Our target is a DUF3489 domain-containing protein from Alphaproteobacteria.

Target sequence: MSKTTKPKSKKASSVKSKTKAEQVFSLLARPAGASIAEMMKSTSWQAHSVRGFLAGSLKKKGHTVSSELDQGGVRRYRLATAVEA

Starting nanobody, numbered sequentially along the chain: QVQLVESGGGLVQAGGSLRLSCAASGISLSYIILAWYRQDPGKQRALVARINDDGTIKYDDSVKGRFTISRDNAKNTVHLQMNSLKPEDTAVYYCNAFDQDYMKKYWGQGTQVTVSS

Structure prediction before any mutation:
């Protein structure tokens, strides 16, 4: 057996912390959603990386993101159709 | 270093027009919320007009139909076209930029608008 794609990053990761993508999904799935600043803080990503994830990666997974301004003038994002394919 | 510089204020007769301009440096206006505020002596700054990152606009009720806010991201500017000016529009007007990604607000030094009756 070669190792093509054998064991990957192991089970330790399946028990401990979420991946960056999973962290963003969790924030977006909440009723209140998340701002770009909140997603940056959770992931340690820069603003452009968060925005790129929302615009690209989520679409590829079949999700749509909606947004609206809160009363303080901060745009909050959430999953508009949270049904996985 | 971020700077906002207002221009276009001055003295004008009631019924006249002014166009305020605000030039930004040290910051790209993409995803920035831009606004004009006014300040009367002894009062807090009050929102006059806001143009959001997606282009949507909010006006204070007292200026609707008379003032128009616009932004030009390529020139890094925001404008307030003030038509049908009234003496009660007299105030110091401030340009404001809100960088919501970093939760940071920037202010200009203000420009005086005086409307004579």
């Amino acid at each position: 057996m070669s190792k093509t794609t054998k064991p990957k990053s192991k089970k330790a990761s399946s028990v401990k912390s979420k991946t960056k993508a999973e962290q963003v999904f969790s924030l977006l799935a909440r009723p209140a959603g998340a701002s770009i600043a909140e997603m940056m803080k959770s992931t340690s990503w820069q603003a452009h990386s968060v925005r790129g994830f929302l615009a690209g990666s989520l679409k590829k997974k079949g999700h749509t993101v909606s947004s609206e301004l809160d009363q303080g003038g901060v745009r909050r994002y959430r999953l508009a159709t949270a049904v996985e394919a | 270093q971020v700077q906002l510089v207002e221009s276009g204020g001055g003295l004008v007769q009631a019924g006249g027009s002014l166009r305020l301009s605000c030039a930004a440096s040290g910051i790209s206006l993409s995803y920035i919320i831009l606004a004009w505020y006014r300040q009367d002596p002894g009062k807090q700054r009050a929102l006059v007009a806001r143009i959001n990152d997606d282009g949507t606009i909010k006006y204070d009720d007292s200026v609707k139909g008379r003032f128009t806010i616009s932004r030009d991201n390529a020139k890094n500017t925001v404008h307030l076209q003030m038509n049908s000016l009234k003496p009660e529009d007299t105030a110091v007007y401030y340009c404001n930029a809100f960088d919501q990604d970093y939760m940071k607000k920037y202010w200009g030094q203000g420009t005086q608008v005086t409307v004579s009756s």

Every structure and every effect on binding here is computed, not measured in a laboratory.

We begin with Asn52Leu in the binder's CDR2, where the asparagine rests against the target's Leu69. Set beside the starting design, this mutant is predicted to bind more weakly, and we leave it behind. The model cannot place it on the target with confidence. Leucine beside leucine sounds reasonable, but the small polar amide may help shape the loop.

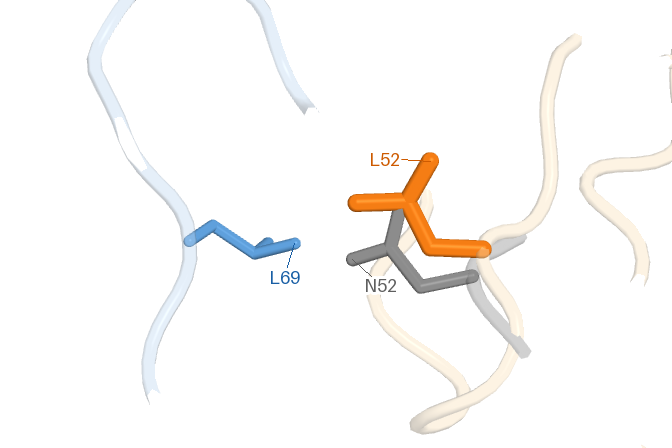
Asn52Leu beside the target's Leu69, with the old side chain in gray, the new one in orange and target residues in blue. These views use one predicted model apiece and draw its polar contacts as dashes; the text counts only contacts that most of the models share.

Next is Ile32Tyr in CDR1, where the isoleucine has no lasting contact with the target. This change seems to help predicted binding, and it becomes the running best. The tyrosine makes no lasting contact either, while the binder's Tyr31 leaves the target's Arg51 and its Met103 leaves the target's Val74. The contacts don't explain the gain.

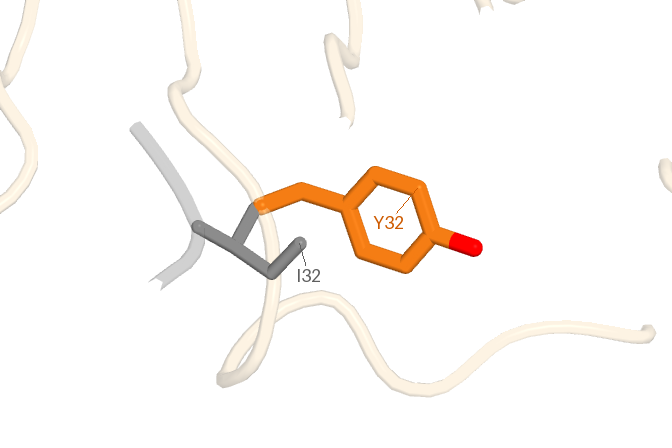
Ile32Tyr, with no target residue near enough to be drawn.

Now take Phe98Tyr in CDR3, where the phenylalanine lies against the target's Val74. Predicted affinity is badly compromised, so phenylalanine stays. No reliable pose emerges. The only addition is a hydroxyl, which may be costly to bury without a hydrogen-bonding partner.

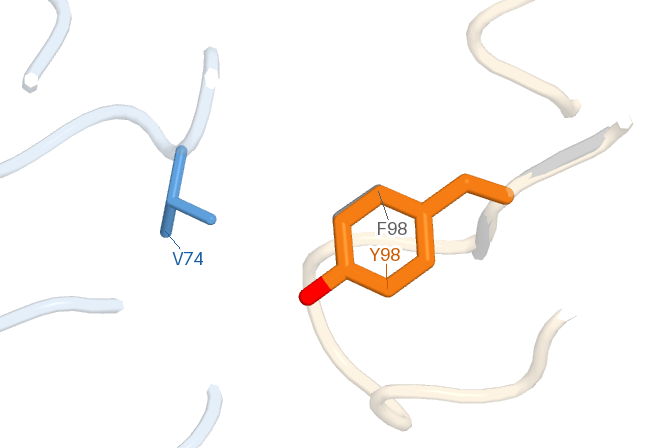
Phe98Tyr laid onto the earlier pose, beside the target's Val74.

The next mutant combines Tyr31Asp in CDR1 with Met103Glu in CDR3. The tyrosine now has no stable contact, and the methionine sits against the target's Ala37. Predicted binding is far better than that of the running best, and we carry both changes forward. Asp31 has no stable contact either. Glu103 keeps the packing on Ala37 and adds a salt bridge to the target's Lys41, while the binder's Tyr102 gains a hydrogen bond to the backbone of the target's Ala47. The new charge pair is a tempting explanation, but the changes came together, so neither can claim the credit.

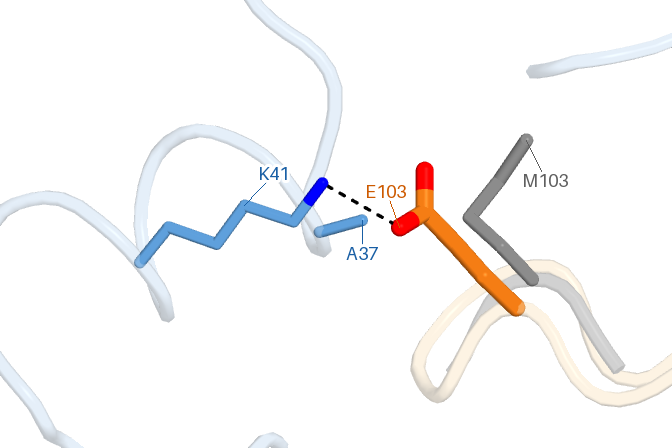
Met103Glu with the target's Ala37 and Lys41.

Back in CDR2, we try Thr56Ile, at a threonine that only grazes the target's Leu69. This mutant and the running best are predicted to bind about equally, so we keep threonine. The isoleucine does pack against Leu69. The binder's Asn52 gives up that leucine for a hydrogen bond to the backbone of the target's Gly73, and its Gln100 settles against the target's Val74. Meanwhile the binder's Asp53 loses its packing and salt bridge with the target's Arg75. Gains and losses may simply cancel.

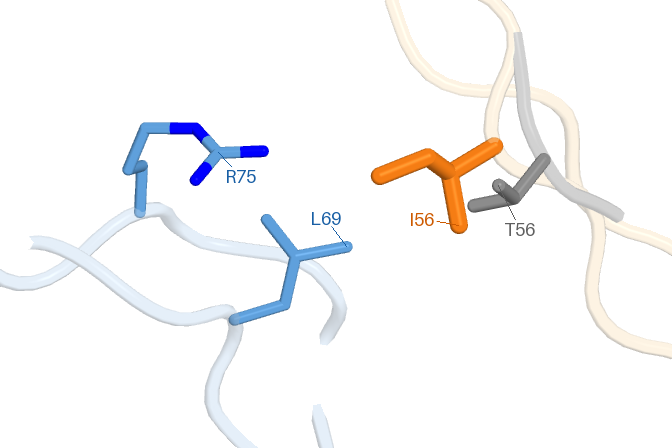
Thr56Ile with the target's Leu69 and Arg75.

Consider Asp101Glu in CDR3. This aspartate nestles against the target's helical residues Ile36 and Ala47 and forms a salt bridge with its Arg51. The change appears to hurt predicted binding severely, and we drop it. The model finds no convincing pose. Since the charge is unchanged, the extra methylene probably carries the carboxylate out of a snug fit.

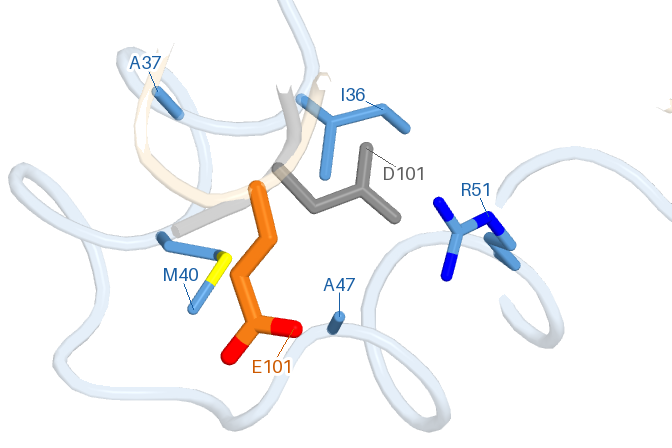
Asp101Glu among the target's Ile36, Ala37, Met40, Ala47 and Arg51.

What about Asp101Gln together with Glu103Gln? These binder acids pair with the target's Arg51 and Lys41, respectively. Expected affinity falls sharply, and both acids stay. The complex has no dependable pose. Neutral amides can form hydrogen bonds but not salt bridges, which may account for the drop, though we cannot divide it between the positions.

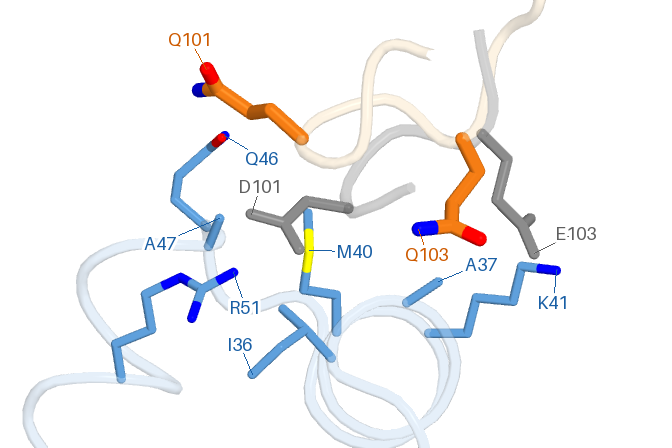
Asp101Gln and Glu103Gln laid onto the earlier pose, near target residues including Ala37, Lys41 and Arg51.

Now Asp53Pro in CDR2 joins Phe98Tyr in CDR3. The aspartate packs and pairs with the target's Arg75, while the phenylalanine by now just brushes its Val74. Modelled binding is far worse than that of the running best, so neither is kept. The pose is uncertain. Proline removes a charge and constrains the backbone, but Phe98Tyr was already damaging in an earlier design, so we learn little about proline itself.

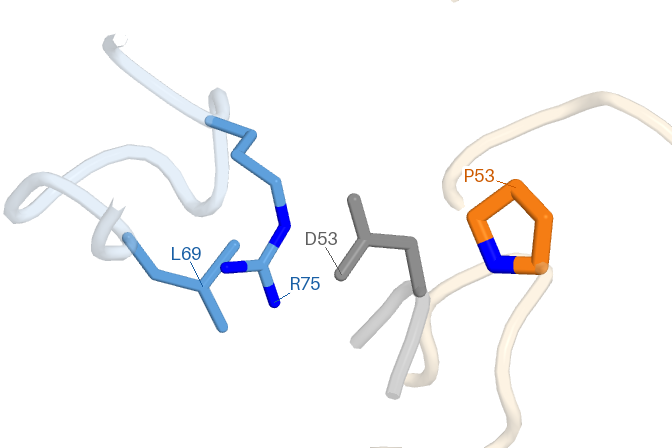
Asp53Pro beside the target's Leu69 and Arg75.

Staying with that phenylalanine and its light touch on the target's Val74, we try Phe98Trp. Against the running best, the mutant is predicted to bind more weakly, and we set it aside. The larger ring packs on Val74, the binder's Asn52 hydrogen-bonds to the backbone of the target's Gly73, and its Thr56 meets the target's Leu69. However, the binder's Asp53 lets go of the target's Arg75. Thr56Ile lost that contact at no net cost, so the contacts don't fully explain this result. Size alone won't either, since tryptophan does less harm than tyrosine did.

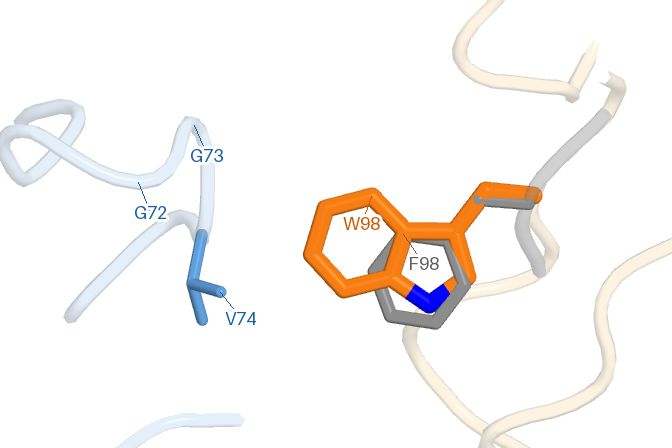
Phe98Trp beside the target's Gly72, Gly73 and Val74.

Next come Arg50Pro in CDR2 and Tyr102Met in CDR3. The arginine skims the target's loop residues Gln71 and Gly72, along with Gly73. The tyrosine lies against the target's Met40 and Ala47, and hydrogen-bonds to Gln46 and the Ala47 backbone. Together the changes seem very harmful to predicted binding, and we discard them. No trustworthy pose is found. Methionine lacks the ring and hydroxyl, and proline could distort the binder's backbone, so either might be responsible.

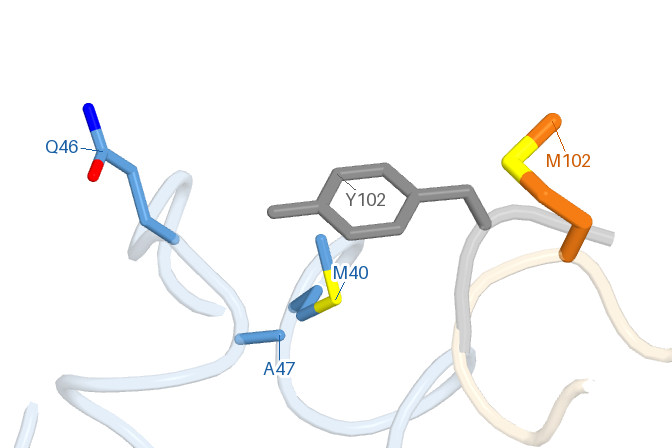
Tyr102Met with the target's Met40, Gln46 and Ala47.

With Glu103Ala, we change the CDR3 glutamate that lies on the target's Ala37 and pairs with its Lys41. Predicted affinity is heavily compromised, so glutamate stays. The model cannot settle on a pose. Alanine removes both charge and reach. Methionine held a pose here earlier without any charge, so length probably matters as well as the salt bridge.

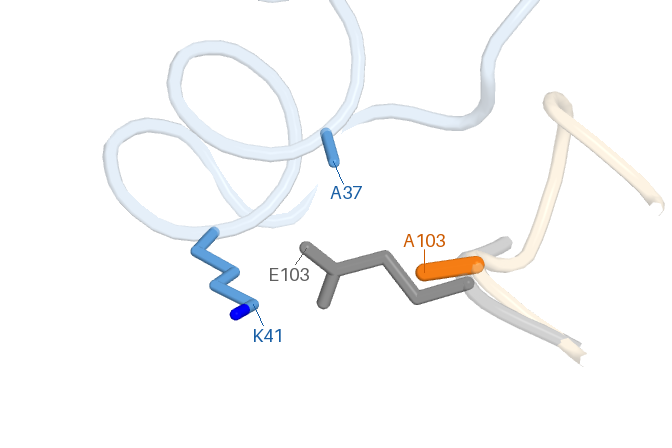
Glu103Ala laid onto the earlier pose, near the target's Ala37 and Lys41.

Now we pair Asp54Leu in CDR2 with Asp101Trp in CDR3, replacing the partners of the target's Arg75 and Arg51, respectively. Computed binding is much worse than that of the running best, and we pass it over. The binder adopts a different pose. Its new leucine touches the target's Thr64, while the tryptophan makes a backbone hydrogen bond with Arg51 and lies against the target's Leu54, Ala55, Val65 and Tyr77. This hydrophobic packing apparently cannot make up for the original arrangement with its salt bridges.

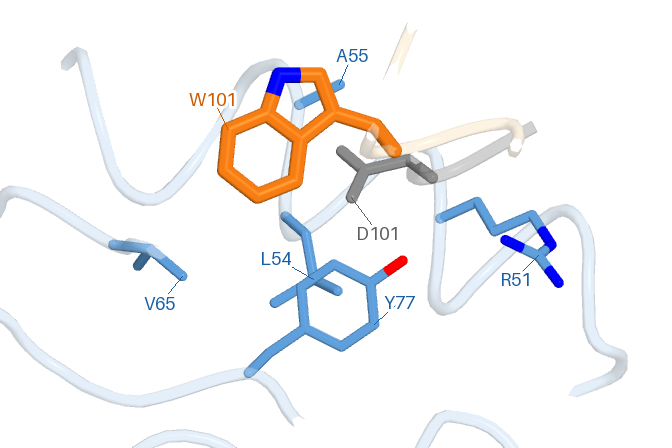
Asp101Trp, with the old binder laid onto the new pose, among the target's Arg51, Leu54, Ala55, Val65 and Tyr77.

Then there is Asp101Ile, at the aspartate held by the target's Ile36, Ala47 and Arg51. Compared with the running best, this mutant is expected to bind far more weakly, and it is not kept. Its placement is unreliable. Isoleucine might suit the nonpolar neighbors, but it is branched, bulkier and has no charge to offer Arg51.

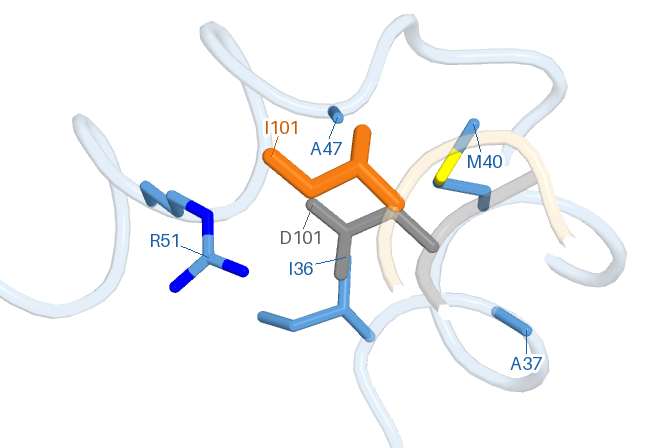
Asp101Ile laid onto the earlier pose, near target residues including Ile36, Ala47 and Arg51.

Turn to Glu103Asp, again at the binder's contact with the target's Ala37 and Lys41. This change seems to cost a great deal of predicted binding, so we retain glutamate. No firm pose results. The charge survives, but the shorter chain probably cannot both lie along Ala37 and reach Lys41.

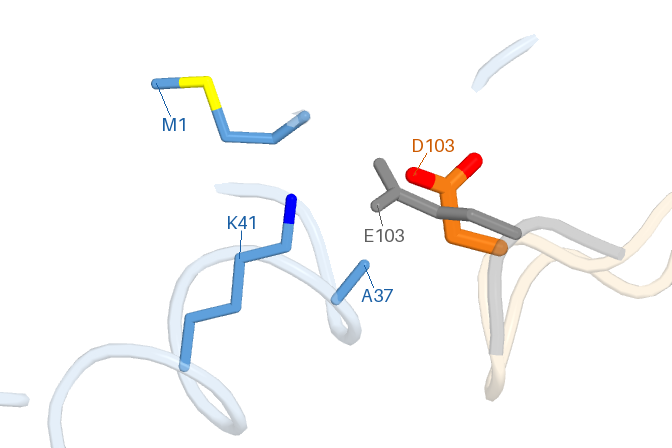
Glu103Asp with the target's Met1, Ala37 and Lys41.

Here we combine Gln100Gly and Asp101Ser in CDR3. The glutamine hydrogen-bonds to the backbone of the target's Arg75, and the aspartate pairs with its Arg51. Predicted affinity drops steeply, and we keep neither change. The model has no assured pose. Serine is small but uncharged, and glycine may loosen the loop, though we cannot separate their effects.

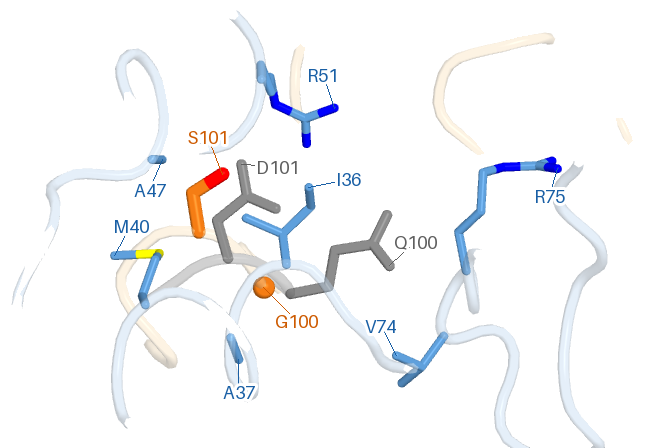
Gln100Gly and Asp101Ser laid onto the earlier pose, near target residues including Ile36, Arg51, Val74 and Arg75.

Another mutant joins Arg50Gln with Asp101Tyr. The binder's arginine lightly touches the target from Gln71 to Gly73, and its aspartate sits against Ile36, Ala47 and Arg51. Predicted binding is far below that of the running best, which stands. Again the pose is doubtful. A large neutral ring probably fits poorly in place of the short acid, but the arginine change may contribute too.

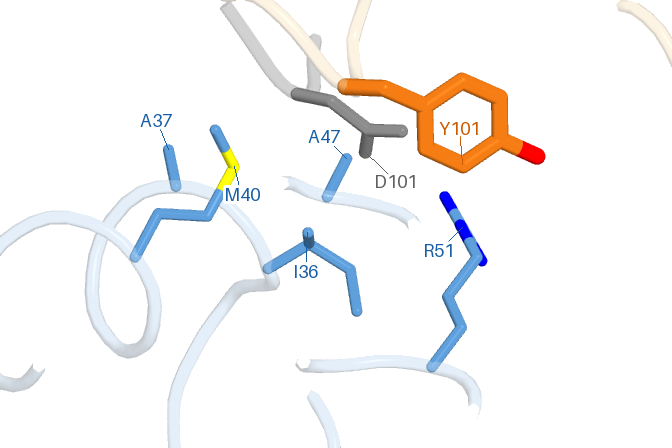
Asp101Tyr laid onto the earlier pose, near target residues including Ile36, Ala47 and Arg51.

Now take Gln100Phe, at the CDR3 glutamine that hydrogen-bonds to the backbone of the target's Arg75. Versus the running best, the mutant is predicted to bind much more weakly, so glutamine stays. The model cannot position it with confidence. A phenyl ring adds bulk and cannot stand in for a polar amide, which may leave that target backbone unsatisfied.

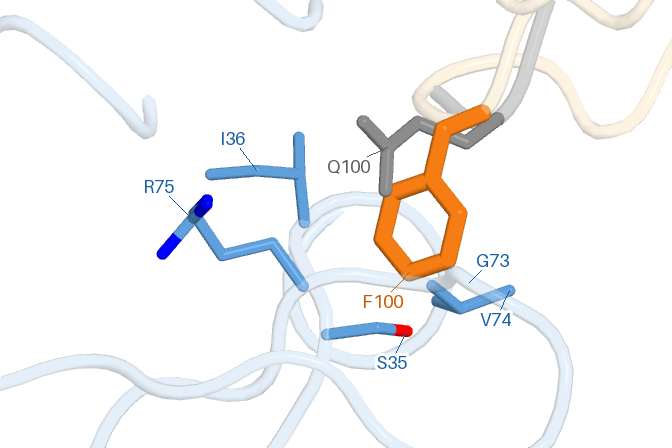
Gln100Phe laid onto the earlier pose, near target residues including Ile36, Val74 and Arg75.

The best design overall therefore carries Tyr31Asp, Ile32Tyr and Met103Glu. It is predicted to bind far better than the starting nanobody, and the model is confident in its interface.

Final sequence: QVQLVESGGGLVQAGGSLRLSCAASGISLSDYILAWYRQDPGKQRALVARINDDGTIKYDDSVKGRFTISRDNAKNTVHLQMNSLKPEDTAVYYCNAFDQDYEKKYWGQGTQVTVSS

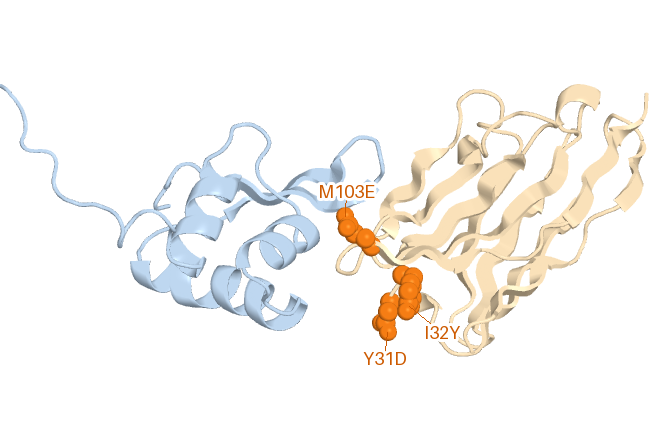
The whole final complex, with the target in pale blue, the binder in pale orange and the side chains that differ from the start as orange spheres.

So what does this target want? The predictions favor acids of the right length facing its basic helical residues, with CDR3 carrying much of the interface. Binder position 101 wants a short aspartate, tucked against the target's Ile36 and Ala47 and paired with Arg51. Position 103 wants the longer glutamate, reaching past the target's Ala37 to Lys41. Between them, Tyr102 offers packing and hydrogen bonds around the target's Met40, Gln46 and Ala47, though it was never changed alone. Position 100 favors a polar glutamine for the backbone of the target's Arg75, and position 98 prefers phenylalanine.

In CDR2, the favored design keeps Asn52 against the target's Leu69, with Asp53 and Asp54 facing its Arg75, although the Asp53 contact seems exchangeable. In CDR1, it has Asp31 and Tyr32, neither with a lasting target contact.

The predictions argue against neutralizing the CDR3 acids, swapping one acid for the other, or trading polar contacts for hydrophobic bulk. On this surface, they favor matching both charge and reach.